# Nanobody design against a HicA family toxin

The target is an addiction module toxin of the HicA family, from Pirellulaceae.

Target sequence: MGNQPQLPAREVIRKLKTFGFEKDRQKGSHVVMRNDSTGRSVTIPDHGNKPIRKGTLNSILRQSGVDPDAFWNA

Starting nanobody, numbered sequentially along its chain: QVQLVETGGGLVQAGGSLRLSCVASGGSLSLYAVGWFRQAPGKERDFVAGIMWSGGSTYYQDSVKGRFTISRDNAKNTVYLQMNSLKPEDTAVYYCKATRADPGNPDVLIKVWGRGTLVTVSS

Co-folded model of the target and the binder:
């Protein structure tokens, strides 16, 4: 888990879909995704090709309940 | 196609316990996120507890935290809901729901519901 590549919002969203998340709503540049089976929601800042900051990604993973190793291998 | 059957419902006195099972057939649950939901008469179906397929991460509605435990046993193709310290307000039909991304098209979710099992908690 050392230096992980920085990902744009579209790639984070793509990976989360493989775990059963889908877009629920959008508030401006923020995409809200929800997994109906687990009851979890996460908010993804979408600034186009600009990568999501590492700290923000860590927060997204904690909120989603997705195992980080599984996320990176998705 | 995965099919889900809930078992373990019944009549129990307040303070008692029940264990619900969500048994899958026609495919493996190992890559599904699974949740328990409940619907009381005249109310909408509400989320109760959920479990991710990877890492075993769980999430609970506040009203059941500390009383209910969701778990999965992939070898038995089953997800459980252990319900302790039951209250009359827990009375409902309990449903399990399984969700995964379609392996051929991850923009499409596969969602499967069970038929439900009735839990009645008498005071």
């Amino acid at each position: 888990m050392g230096n992980q590549p920085q990902l744009p919002a579209r790639e984070v969203i793509r990976k989360l879909k493989t775990f059963g998340f889908e877009k629920d709503r959008q508030k401006g540049s923020h995409v809200v995704m929800r997994n109906d089976s687990t009851g979890r929601s996460v908010t993804i800042p979408d600034h186009g090709n600009k990568p999501i900051r590492k700290g923000t990604l860590n927060s997204i993973l904690r909120q989603s309940g997705v195992d980080p190793d599984a996320f990176w291998n998705a | 196609q995965v099919q889900l059957v809930e078992t373990g419902g019944g009549l129990v006195q307040a303070g008692g316990s029940l264990r619900l099972s969500c048994v899958a057939s026609g495919g493996s649950l190992s890559l599904y996120a699974v949740g328990w939901f409940r619907q009381a008469p005249g109310k909408e179906r509400d989320f109760v507890a959920g479990i991710m397929w990877s890492g075993g991460s769980t999430y609970y509605q506040d009203s059941v935290k500390g009383r209910f435990t969701i778990s999965r046993d992939n070898a038995k193709n089953t997800v459980y809901l252990q319900m302790n310290s039951l209250k009359p307000e827990d009375t409902a039909v309990y449903y399990c729901k399984a969700t995964r991304a379609d392996p051929g098209n991850p923009d499409v979710l596969i969602k499967v519901w069970g038929r439900g099992t009735l839990v009645t908690v008498s005071s």

All structures and outcomes here are computed predictions, and none has been confirmed by experiment.

## Step 1: Leu109 to Tyr

The binder's Leu109, in CDR3, rests against the target's Gly20 and Glu22. With Tyr there, the design ranks lower than the start. It has no reliable predicted placement, and the aromatic ring may be too bulky for this spot.

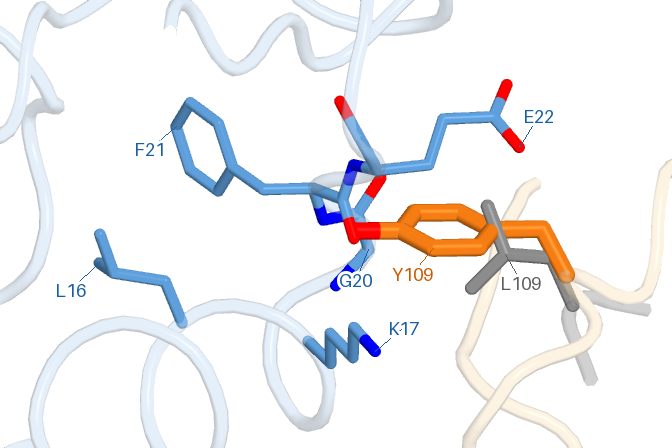
Leu109 to Tyr, with the old side chain gray, the new one orange and target residues, including Gly20 and Glu22, blue. Here and below, any dashes link polar atoms that lie close in one sampled model; only those that persist from model to model count as bonds in the text.

## Step 2: Ser57 to Gly, Ala101 to Pro

In CDR2, Ser57 hydrogen-bonds to the backbone of target Gly65, while Ala101 in CDR3 touches target Thr18. The variant is predicted to bind worse, and its position is uncertain. Either the lost hydroxyl or proline's constrained backbone could be responsible.

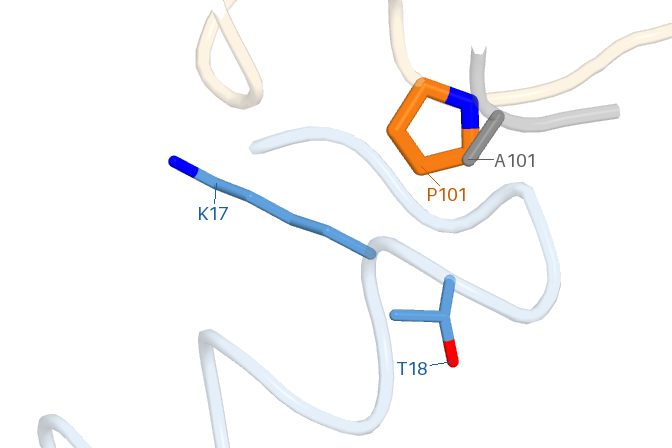
Ala101 to Pro, with target Lys17 and Thr18.

## Step 3: Gly35 to Thr, Tyr59 to His

The binder's Gly35 (CDR1) makes a backbone-to-backbone hydrogen bond with target Ser37, and its Tyr59 (CDR2) lies against target Thr38 and Arg40. Changing both is expected to give a weaker binder. No dependable complex emerges, and the two effects cannot be separated.

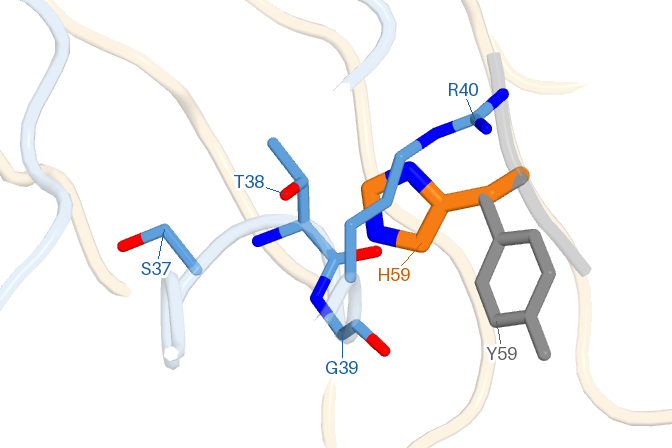
Tyr59 to His, with target Thr38 and Arg40.

## Step 4: Gly35 to Ser

This step alters only the glycine whose backbone bonds to target Ser37. The design ranks lower. The prediction settles on no clear arrangement, and even a small side chain may crowd the target's loop.

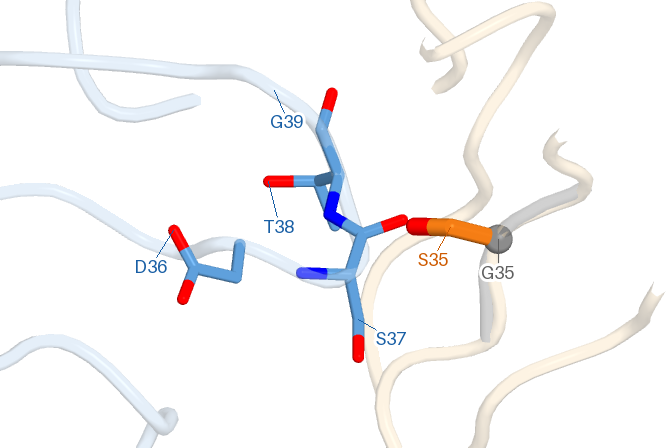
Gly35 to Ser, with target residues Asp36 to Gly39.

## Step 5: Gly35 to Asn

The same glycine opposite target Ser37 now takes an amide side chain. This variant is predicted to bind worse, without a trustworthy placement. As with Ser, lack of room is a plausible cause.

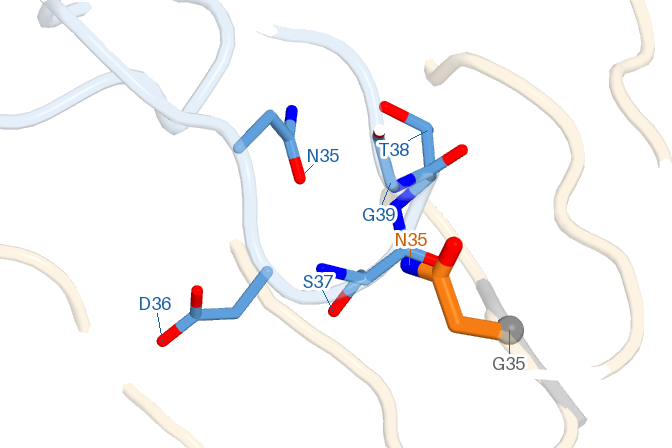
Gly35 to Asn, with target residues Asn35 to Gly39.

## Step 6: Pro106 to Trp

Pro106 in CDR3 only grazes target Lys17. Trp is expected to make a weaker binder, so the start remains the best design so far. The modelled complex is uncertain, and so slight an original contact does not explain the loss.

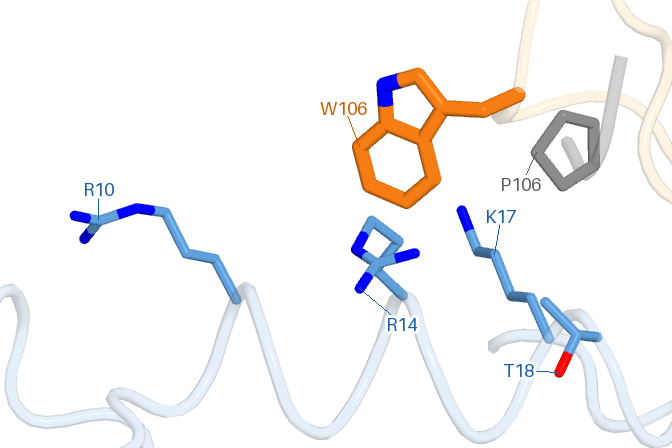
Pro106 to Trp, with target Arg10, Arg14, Lys17 and Thr18.

## Step 7: Tyr59 to Trp

The binder's Tyr59 sits against target Thr38 and Arg40. With Trp in its place, the design ranks far higher and becomes the best design so far. Trp59 keeps those contacts and also reaches target Ser64 and Gly65. Its larger ring system probably helps by spanning two neighboring stretches of the target.

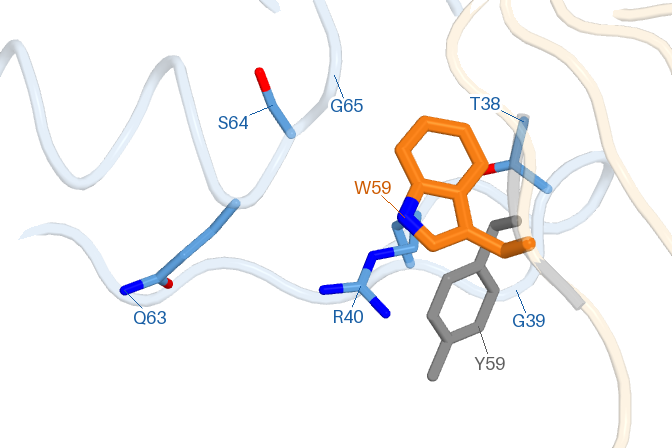
Tyr59 to Trp, with target Thr38, Arg40, Ser64 and Gly65.

## Step 8: Ala33 to Leu, Lys97 to His

Ala33 in CDR1 has a backbone hydrogen bond to target Ser37, and Lys97 in CDR3 forms a salt bridge with target Asp36. The variant is predicted to bind much worse than the Trp59 design, and cannot be placed reliably. Leu may crowd the loop, and the shorter, mostly neutral His is a poor partner for Asp. Either could matter.

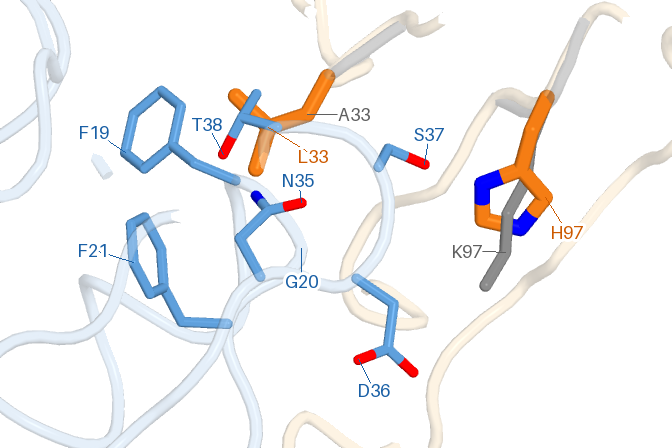
Ala33 to Leu and Lys97 to His, with target Asp36 and Ser37.

## Step 9: Ala98 to Arg

The binder's Ala98, in CDR3, just brushes target Ser37. Arg here ranks far lower and leaves the binding arrangement unresolved. A long, charged side chain might disturb the base of CDR3, though the contacts do not establish this.

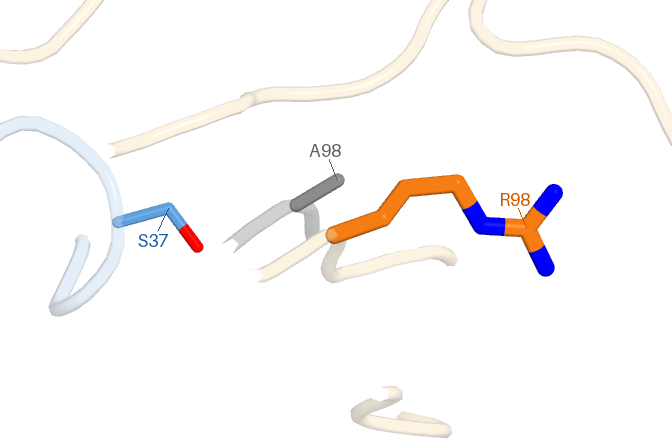
Ala98 to Arg, with target Ser37.

## Step 10: Gly35 to Ser

Gly35, still bonded through its backbone to target Ser37, becomes Ser in the design carrying Trp59. The result is expected to be a much weaker binder, with no clear placement. The apparent need for glycine thus persists alongside Trp59.

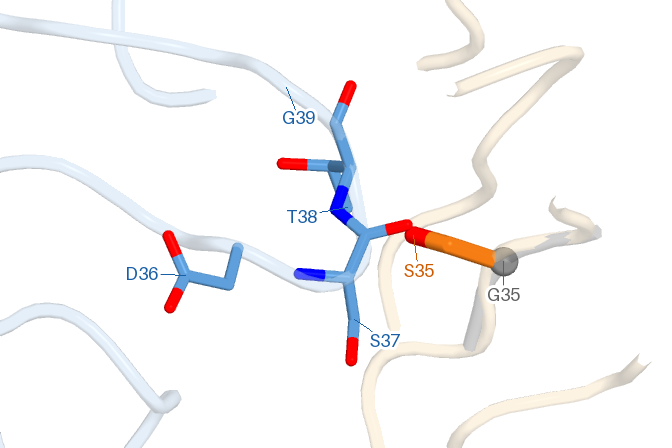
Gly35 to Ser, with target residues Asp36 to Gly39.

## Step 11: Ala101 to Gly, Pro106 to Glu

In CDR3, Ala101 touches target Thr18 and shares a backbone hydrogen bond with it, while Pro106 skims target Lys17. The pair is predicted to bind better, and both changes join Trp59 in the best design so far.

Gly101 makes backbone bonds with both Lys17 and Thr18 of the target helix, and Glu106 lies against target Arg14. Elsewhere, the binder's Ala33 loses its bond to target Ser37, and framework Phe47 leaves target Gly39. Glycine may let CDR3 approach more closely, and Glu may suit the basic helix, although no salt bridge to Arg14 is predicted. Neither change can be credited alone.

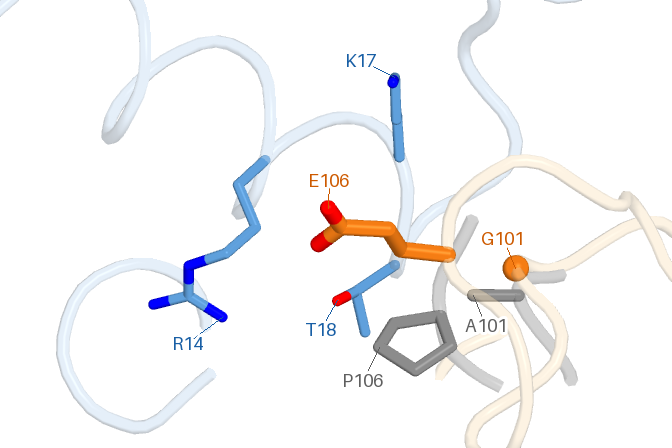
Ala101 to Gly and Pro106 to Glu, with target Arg14, Lys17 and Thr18.

## Step 12: Lys111 to Asp

Lys111 in CDR3 forms salt bridges with target Glu22 and Asp36. Reversing its charge ranks far lower. No dependable complex is predicted, probably because Asp removes those bridges and puts a negative charge beside acidic residues.

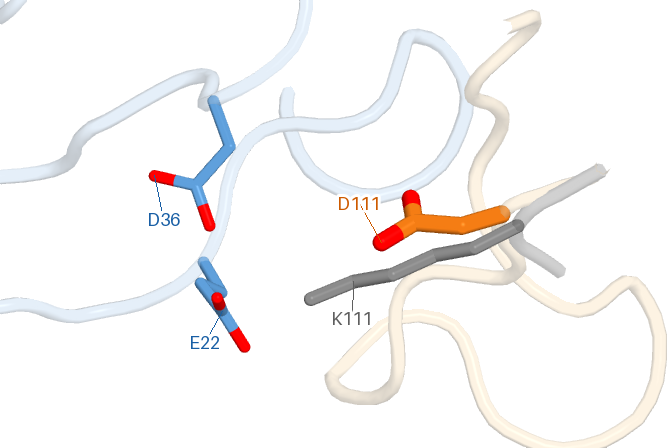
Lys111 to Asp, with target Glu22 and Asp36.

## Step 13: Trp59 to Tyr

The binder's Trp59 covers target Thr38, Arg40, Ser64 and Gly65. Restoring Tyr is expected to give a much weaker binder.

Tyr59 touches target Thr38, Gly39 and Arg40 but falls short of Ser64 and Gly65. The binder's Met52 shifts from target Val66 to Phe19 and Thr38, and its Ser57 gains a hydrogen bond to the backbone of target Gly65. These adjustments apparently cannot replace the reach of Trp, which stays.

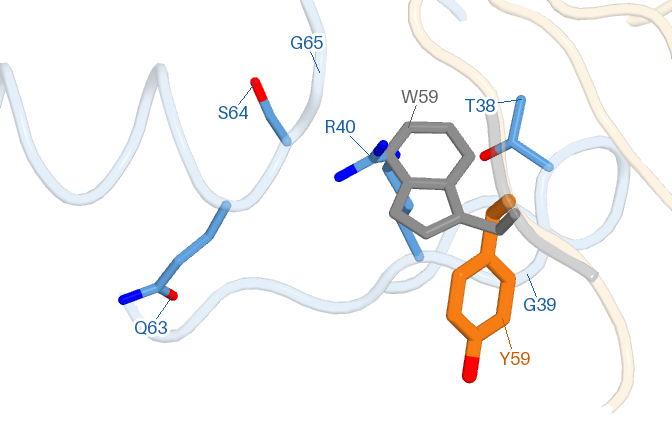
Trp59 to Tyr, with target Thr38, Arg40, Ser64 and Gly65.

## Step 14: Leu109 to Ile

The binder's Leu109 contacts target Gly20 and Glu22. Its isomer Ile ranks higher and is carried into the best design so far.

Ile109 keeps those contacts and adds target Lys17. The binder's Ala33 and Lys97 gain backbone hydrogen bonds to target Ser37, and its Thr99 bonds to target Asn35 while leaving Gly20. Branching nearer the backbone may seat CDR3 better without the bulk of Tyr.

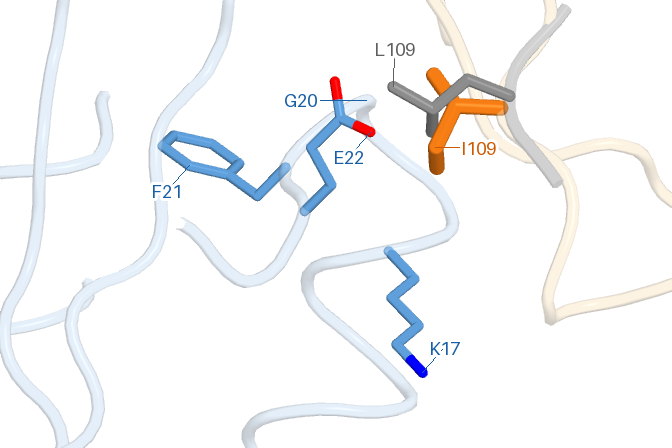
Leu109 to Ile, with target Lys17, Gly20 and Glu22.

## Step 15: Ala33 to Asn, Trp59 to Tyr

The binder's Ala33 has its backbone bond to target Ser37, and its Trp59 spans target Thr38, Arg40, Ser64 and Gly65. Replacing both is predicted to make binding much worse, and the placement becomes uncertain. Tyr59 was already costly alone, so this step says little about Asn33.

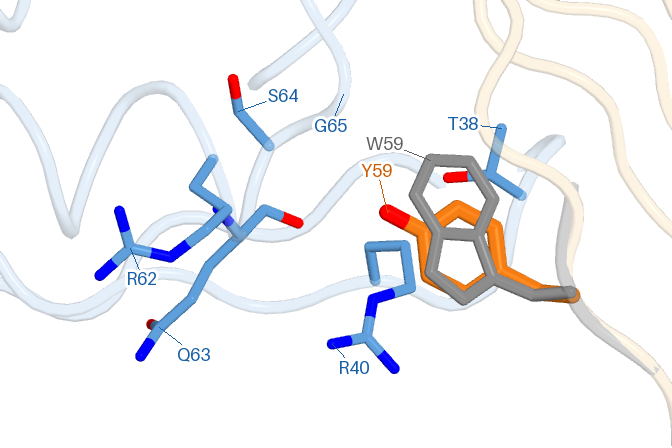
Trp59 to Tyr, with target Thr38, Arg40, Ser64 and Gly65.

## Step 16: Ala33 to Asn

Here Trp59 stays, and only the binder's Ala33, bonded to target Ser37, changes. The design ranks far lower and has no reliable placement. Asn therefore hurts by itself, perhaps because a larger side chain prevents close backbone contact, as Leu may have done.

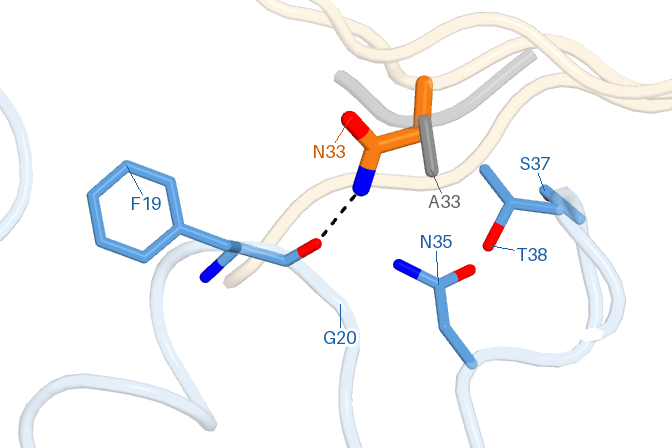
Ala33 to Asn, with target Asn35, Ser37 and Thr38.

## Step 17: Gly50 to Arg, Ile51 to Ala

In CDR2, Gly50 lightly contacts target Ser37 and Thr38, and Ile51 grazes Thr38. Changing both is expected to give a much weaker binder, whose position is unresolved. Arg could obstruct the target's loop, or Ala could loosen the nanobody's own core.

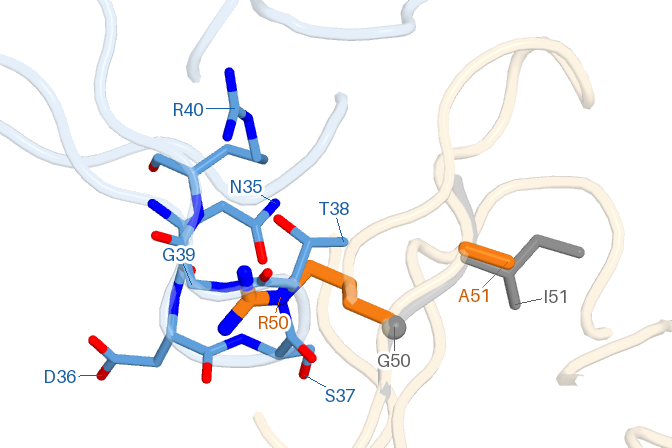
Gly50 to Arg and Ile51 to Ala, with target Ser37 and Thr38.

## The resulting design

The best design overall comes from step 14 and carries Tyr59 to Trp, Ala101 to Gly, Pro106 to Glu and Leu109 to Ile. It ranks far higher than the start, and its interface is predicted with confidence.

Final sequence: QVQLVETGGGLVQAGGSLRLSCVASGGSLSLYAVGWFRQAPGKERDFVAGIMWSGGSTWYQDSVKGRFTISRDNAKNTVYLQMNSLKPEDTAVYYCKATRGDPGNEDVIIKVWGRGTLVTVSS

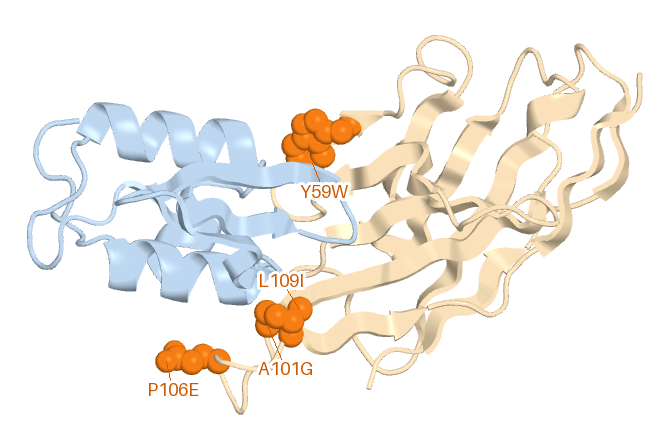
The whole final complex, with the target pale blue, the binder pale orange and side chains that differ from the start as orange spheres.

## What this target wants from a binder

The predictions favor a large aromatic residue at binder position 59, with Trp reaching from target Thr38 and Arg40 to Ser64 and Gly65. Tyr there is predicted to bind much worse.

Around the target's Ser37 loop, they favor keeping the binder's small Ala33 and Gly35, since every variant that enlarges either ranks lower. Variants with Arg at binder position 98 or 50 also fare poorly, although the latter includes a second change.

The target's Glu22 and Asp36 suit positive partners. Binder Lys111 bridges both, and Asp is strongly disfavored there. Binder Lys97 also pairs with Asp36 but was never changed alone.

Along the target helix bearing Arg14, Lys17 and Thr18, the predictions favor binder Gly101 and Glu106 as a pair, while the untested Asp107 forms a salt bridge with Lys17. Binder position 109 does best with a compact, branched hydrophobic side chain, Ile ranking above Leu. The bulky aromatics tried in CDR3, Trp106 and Tyr109, are best avoided.